Designing a minibinder against a Methylocella acyl-CoA thioesterase

A phenylalanine at the end of a beta strand is the landmark of this site on the acyl-CoA thioesterase from Methylocella sp., offering both a backbone to pair with and a ring to lean on. Nothing was tested at the bench, so all structures and binding outcomes here are a model's predictions.

Target sequence: MREKDSDAPEDYAFRTIERIRYADQDPQGHVNNVVFATYLEIGRTQALLPDFLLVENGAAFVVARLSIDFLAEMLWPGEVLIATRVGAVGRSSLQLEQALFQNGRRAARAESVLVLTDKETRRSRAISQAGRDWLAARMTPRAAT

Starting binder: GIVKVNIAPYAKFFGGRIDIEIDPDGDTARVRFRNAPPDAEVRIRATFDDDSEEVVDLTLPAQ

Predicted complex (target, then binder):
């Protein structure tokens, strides 16, 4: 059984790499903490973007919770690996787990809860069975050890 | 309603945790800081569904 704080990029089904921009750094060469949230958002969007099935009929996911653990600084120049996985699927909610890595070191860990929401009424909407099947087919279980 | 909350610590915030909770109606966001450095200065930016923003700058009390 693997401990939570030993997560590696291979434990995440969705991975993307972003080049860290010169403007992302503070005056001391460290990536601004606010940009961590932007990288995490990129990861969520790329993981769920081809999921028009999940948001059909005028729905959208809205972030209800976001928790970020800031674990280590990231440096410019370089790249960030943005890792995302589906942790749980509720009635109208989706829990995502994410991490940011640079050069193999985990710089951040995050959890988010997104709620499927009707764009016009702003009320939550249950995830359809088709949507649940879509998510289940794209969850990558962690490797057994 | 609020659709996004960004928080930018002016000082390094490593070892710390930020929790953001947006109520179901989107009218209120609750932000909690854990293990923040003393007197940390932060900027909280809330973005609404009409693309408007509200920004609050504050100094955290000793935590």
């Amino acid at each position: 059984m693997r401990e939570k704080d030993s997560d590696a990029p291979e434990d995440y089904a969705f991975r993307t790499i972003e080049r860290i921009r010169y403007a992302d750094q503070d005056p001391q060469g460290h990536v601004n903490n606010v940009v961590f949230a932007t990288y995490l958002e990129i990861g969520r969007t790329q993981a769920l973007l081809p999921d028009f099935l999940l948001v059909e009929n005028g729905a959208a996911f809205v972030v209800a919770r976001l928790s970020i653990d800031f674990l280590a600084e990231m440096l410019w120049p370089g790249e960030v690996l943005i890792a995302t996985r589906v942790g749980a699927v509720g009635r109208s909610s989706l829990q995502l787990e994410q991490a940011l890595f640079q050069n193999g070191r985990r710089a951040a860990r995050a959890e988010s809860v997104l709620v499927l929401t009707d764009k016009e009424t702003r009320r939550s909407r249950a995830i359809s069975q088709a949507g649940r099947d879509w998510l289940a087919a794209r969850m990558t279980p962690r490797a057994a050890t | 309603g609020i659709v996004k909350v960004n928080i930018a610590p002016y000082a390094k915030f490593f070892g710390g945790r930020i929790d953001i909770e947006i109520d179901p109606d989107g009218d209120t966001a609750r932000v909690r800081f854990r293990n923040a450095p003393p007197d940390a200065e932060v900027r909280i930016r809330a973005t609404f569904d009409d693309d408007s923003e509200e920004v609050v700058d504050l100094t955290l009390p000793a935590q």

At the start, the binder's second strand ran alongside the target's, with G16, I18, I20 and I22 making backbone hydrogen bonds to target F70, I68, L66 and A64, respectively. In the preceding loop, binder F13 and F14 rested against target F70, while the first strand reached target N33, V34 and E41. Each design below was made from the best one so far, called the parent.

1. The first mutations were A8->D, where the first-strand alanine lay against target V34, and D19->E, where the second-strand aspartate hydrogen-bonded to target S67. The design ranked higher and became the parent. D8 stayed against V34, and the longer E19 contacted S67 without the hydrogen bond. These contacts do not explain the gain, and neither mutation can be credited alone.

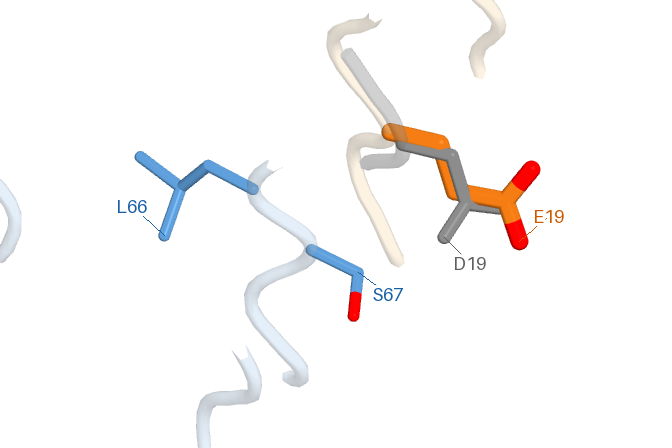
D19->E beside target L66 and S67, with the old side chain gray, the new one orange and target residues blue. These views use one predicted model apiece and draw its polar contacts as dashes; the description keeps to bonds found in a majority of the models.

2. V3->M and K4->R both fell in the first strand, where V3 had no lasting target contact and K4 formed a salt bridge with target E41. The pair was predicted to impair binding and was dropped. Neither new side chain settled on the target. Losing the salt bridge is a plausible cause: arginine kept the charge, but its bulkier tip may have fitted less well.

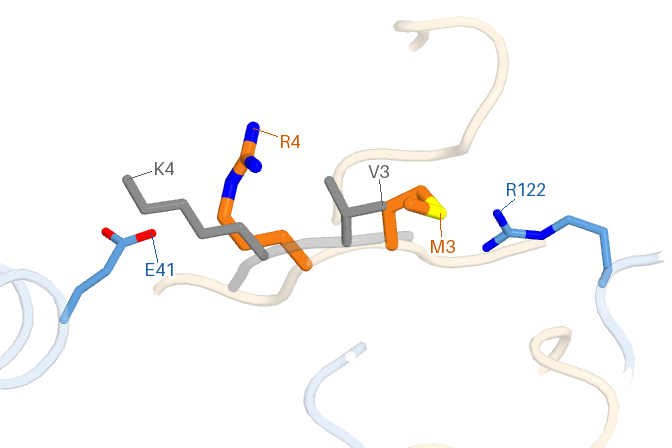
K4->R and V3->M, shown with target E41 and R122.

3. I7->V trimmed a first-strand residue that grazed target V34, and G15->K replaced a loop glycine whose backbone bonded to that of target F70. By the model, this design was far more likely to bind, and both mutations were carried forward. V7 still only grazed V34, while K15 gave up the backbone bond and lay against target L71. Binder F13 moved off F70 onto target N33, F36 and A72, as binder F14 left F36 and A72. The lysine's long hydrocarbon stem and the reseated loop probably helped, though V7 may have contributed.

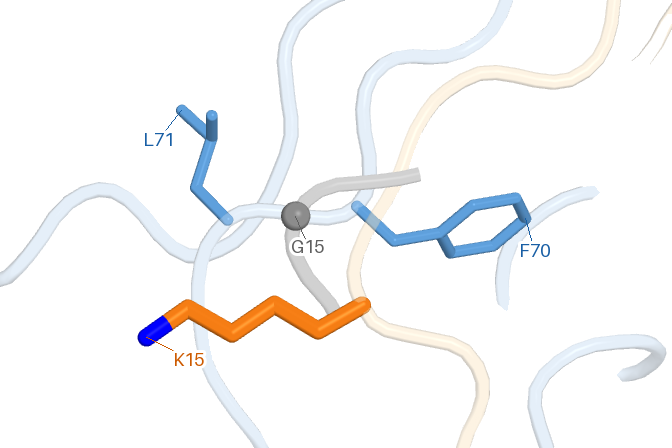
G15->K next to target F70 and L71.

4. P9->I removed a first-strand proline resting on target N33, while K12->P put a proline in the loop, where lysine had only brushed N33. The design ranked lower, so the parent stayed. I9 made just a glancing contact with target V34, as P12 did with D26 and N33. Despite added contacts elsewhere, including binder V3 on target V62, losing the fit of P9 may have been the cost.

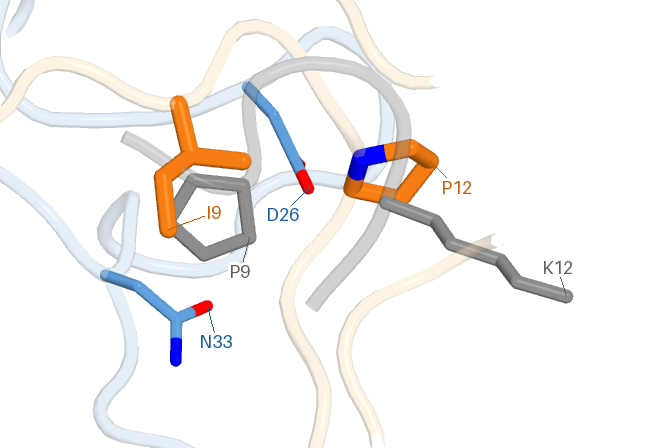
K12->P and P9->I with target D26 and N33.

5. This design combined P9->S, K15->I and I20->Y. In the parent, P9 touched target N33, K15 touched L71, and I20 paired with the L66 backbone. The result was expected to be a weaker binder and was set aside. S9 made a backbone hydrogen bond with target N32, I15 remained on L71, and Y20 added packing to its pairing with L66. Binder R17, however, no longer lay against target D69. Any of the three mutations could have been responsible.

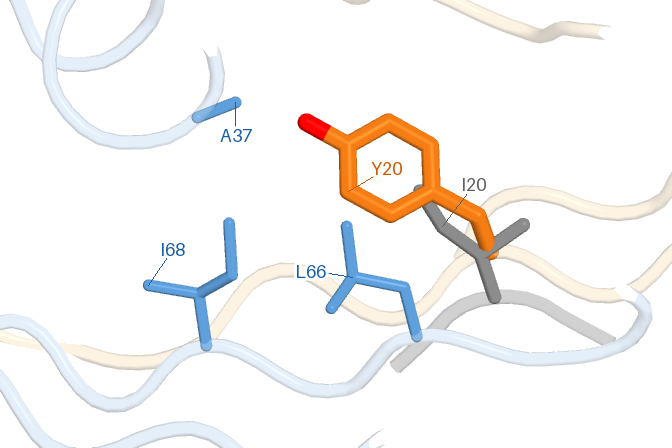
I20->Y among target A37, L66 and I68.

6. K4->E and R17->G removed two positive charges. K4 only skimmed target E41 in this parent, whereas second-strand R17 lay along target D69 and formed a salt bridge with it. Predicted binding was greatly impaired, and neither mutation was kept. E4 put a negative charge near E41, and G17 scarcely reached target I68, D69 or F70. Repulsion and the lost D69 interaction probably outweighed a new salt bridge from binder E19 to target R65.

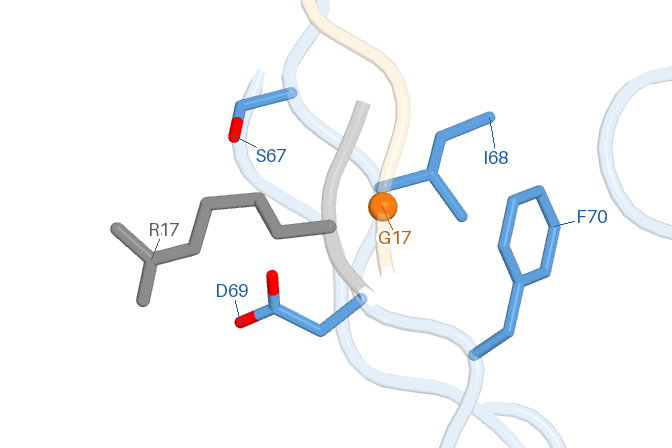
R17->G opposite target S67, I68, D69 and F70.

7. Next came P9->A, at the proline against target N33, and R17->K, at the arginine paired with target D69. The design ranked far below the parent and was discarded. K17 preserved both the packing and the salt bridge, but A9 made only faint contact with target N32 and V34. That casts suspicion on the loss of proline, whose ring also restrains the backbone, although the lysine cannot be cleared.

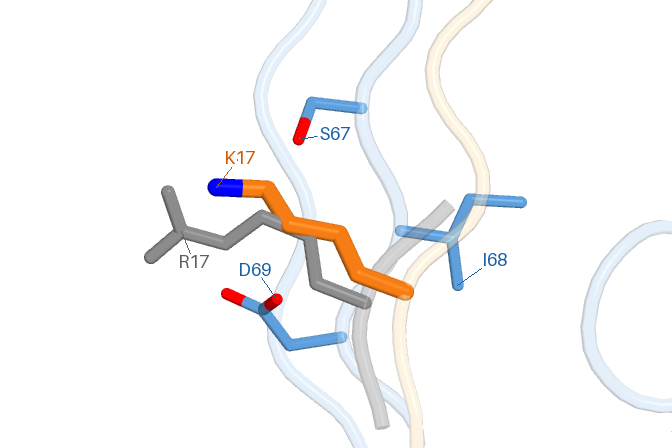
R17->K alongside target S67, I68 and D69.

8. K15->G restored glycine where lysine had leaned on target L71, and E53->V changed a fifth-strand residue with no regular target contact. The model made this design less likely to bind, leaving the parent in place. G15 regained its backbone bond to target F70, and binder F13 slid back onto F70, giving up its packing against N33, F36 and A72. As V53 also stayed clear of the target, the reversal suggests that K15 supported a more favorable loop arrangement.

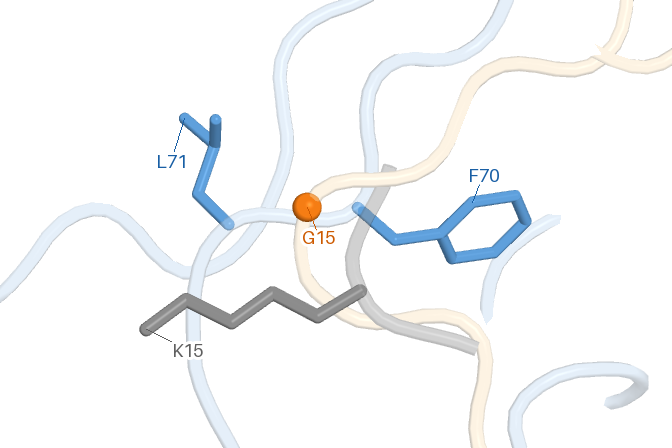
K15->G with target F70 and L71.

9. F13->Y added a hydroxyl to the loop ring nestled among target N33, F36, A72 and E73, and E19->M replaced a glutamate in light contact with target L66 and S67. A much weaker binder was predicted, and the parent was retained. The model could not place this design reliably, so its contacts are uncertain. The hydroxyl may have been hard to accommodate, but the methionine's share is unknown.

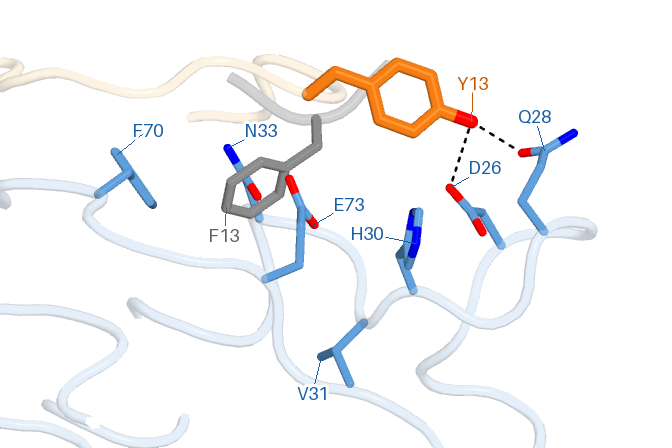
F13->Y with target D26, Q28, H30, V31, N33, F70 and E73.

10. D8->E, F13->E and G16->T altered, respectively, the contact with target V34, the ring beside target F36, and the glycine paired with target F70. This design ranked far lower and went no further. No dependable binding position emerged. Putting a charge in the ring's partly hydrophobic seat is a likely penalty, and threonine may also have crowded the start of the second strand.

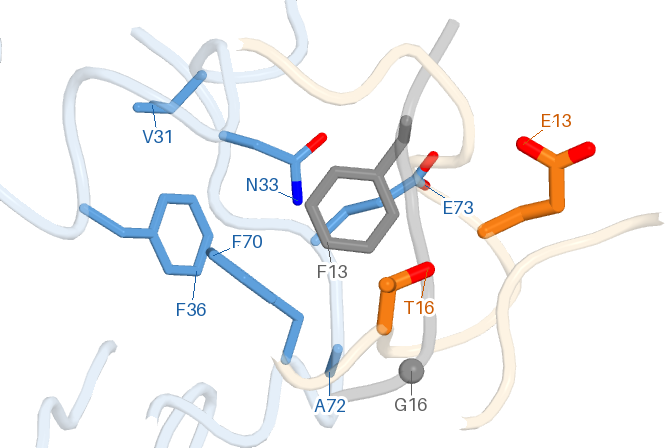
F13->E and G16->T, with the variant laid onto the parent's pose, among target V31, N33, F36, F70, A72 and E73.

11. K15->I changed the lysine on target L71, while E19->G removed a side chain that just reached target L66 and S67. Together they were predicted to impair binding, so the parent stood. Both positions kept similar contacts, but binder R17 lost its packing against target D69. Glycine may have loosened the strand, or branched isoleucine may have suited the loop less well than lysine.

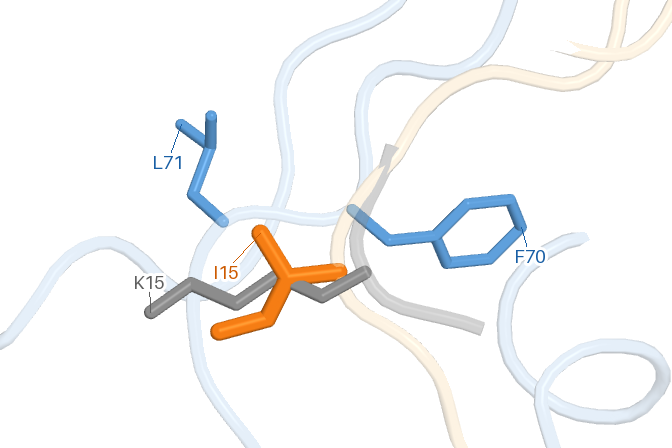
K15->I beside target F70 and L71.

12. V3->I, D8->I and R17->N were tried together. V3 had brushed target V62, D8 had rested on V34, and R17 had held the salt bridge to D69. The ranking was essentially unchanged, and the parent was kept. I3 had no persistent contact, I8 stayed on V34, and N17 hydrogen-bonded to target S67, D69 and the I68 backbone. This neutral network may have stood in for the salt bridge, unless I8 masked a loss.

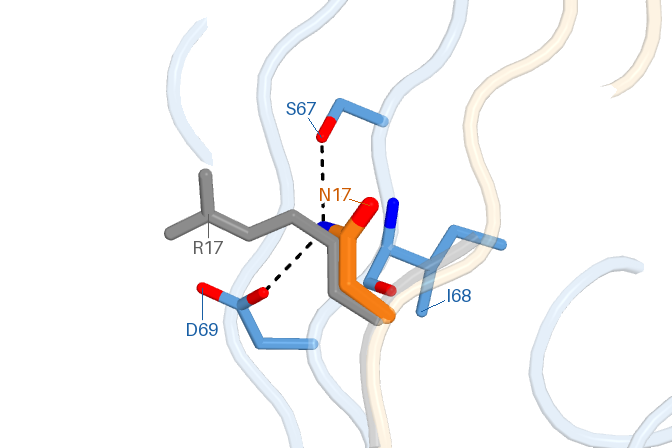
R17->N facing target S67, I68 and D69.

13. D8->S and R17->S put serines in place of the residues contacting target V34 and D69. The design was far less likely to bind, by the model, and was dropped. S8 still touched V34, S17 hydrogen-bonded to D69, and binder E19 gained a salt bridge to target R65. Serine was perhaps too short to match either arginine's packing or asparagine's wider network, though its effect at 17 was not isolated.

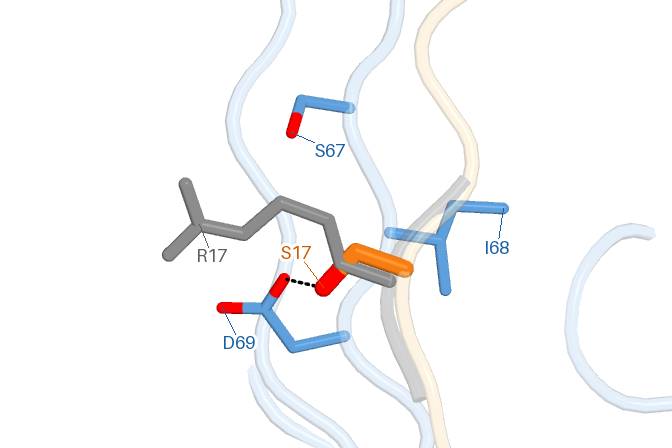
R17->S across from target S67, I68 and D69.

14. K12->P, E19->T and R34->E changed residues with little hold on the target. K12 grazed target N33, E19 grazed L66 and S67, and the binder's third-strand R34 made no stable contact. The combination was predicted to improve binding and became the parent. T19 both sat against S67 and hydrogen-bonded to it, while P12 still grazed N33 and E34 stayed off the interface. Threonine favors strands and is the most visible explanation, but loop stiffening or altered charge could also have mattered.

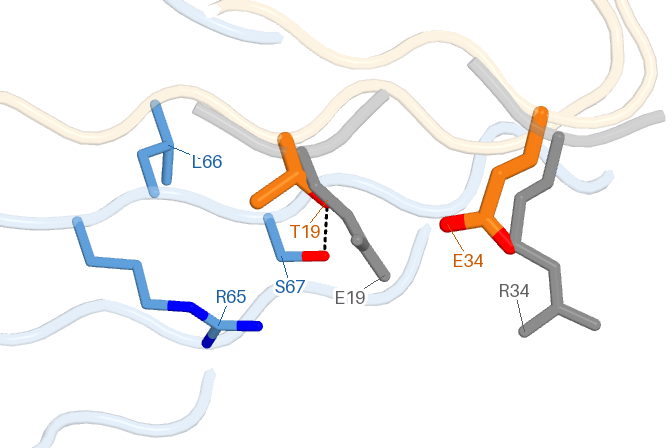
E19->T and R34->E, shown with target R65, L66 and S67.

15. D8->W enlarged the residue on target V34, and G16->V added a branched side chain to the glycine paired with target F70. The design ranked below the new parent and was not kept. Both contacts survived, and binder K15 gained a backbone bond to F70, but binder F13 lost its packing against target N33, F36 and A72. Valine may have forced the neighboring loop to shift, with tryptophan's role unresolved.

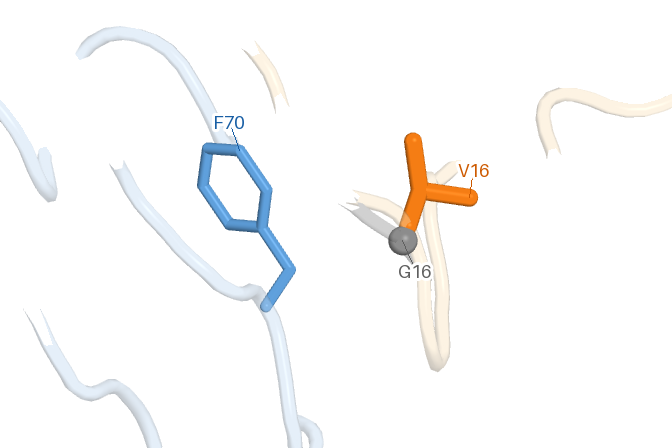
G16->V next to target F70.

16. P9->L and K15->G replaced the residues lying against target N33 and L71. The design was expected to be a far weaker binder, and the parent remained. L9 hardly reached N33, and G15 returned to bonding with the target F70 backbone. Binder F13 left target N33 and F36 for F70, and binder F14 lost its backbone hydrogen bond to N33. The loop had probably lost support on both sides.

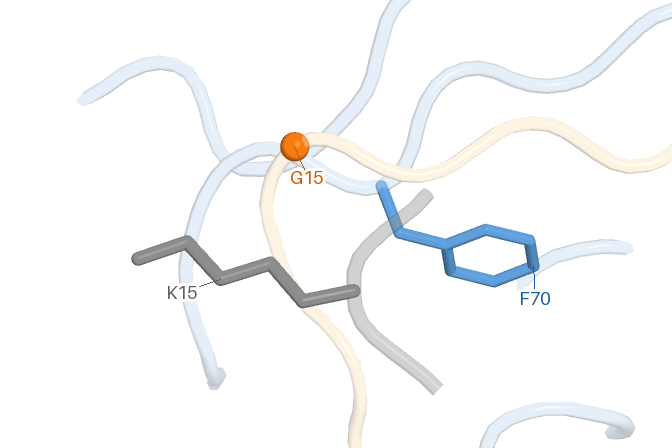
K15->G near target F70, with the parent laid onto the new pose.

The best overall was design 14, which differed from the start by I7->V, A8->D, K12->P, G15->K, D19->T and R34->E. It ranked far higher than the starting binder, and its interface was predicted with confidence.

Final binder: GIVKVNVDPYAPFFKGRITIEIDPDGDTARVRFENAPPDAEVRIRATFDDDSEEVVDLTLPAQ

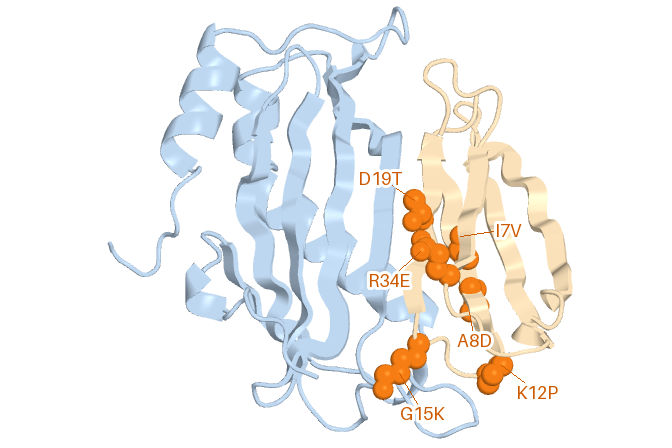
The final complex, with the target pale blue, the binder pale orange and side chains that differ from the start as orange spheres.

For this target, the predictions favored a strand paired through binder G16, I18, I20 and I22, with polar side chains matched to their neighbors: R17 to target D69, T19 to S67 and E21 to R65. Salt bridges from binder K4 to target E41 and from binder D49 to target R122 completed the charge pairing. Ahead of the paired strand, they favored P9 against target N33, the F13 ring among N33, F36, A72 and E73, F14 on F70, and K15 along L71. Binder position 8 touched target V34 with every side chain that could be placed, leaving its preference unclear.

Because mutations always came in groups, the cautions are inferences. The predictions argued against replacing binder K4, P9 or F13, using glycine or isoleucine at 15, and putting a branched residue at 16. At 17, asparagine appeared tolerable, whereas designs with glycine, serine or even lysine ranked far below those keeping arginine.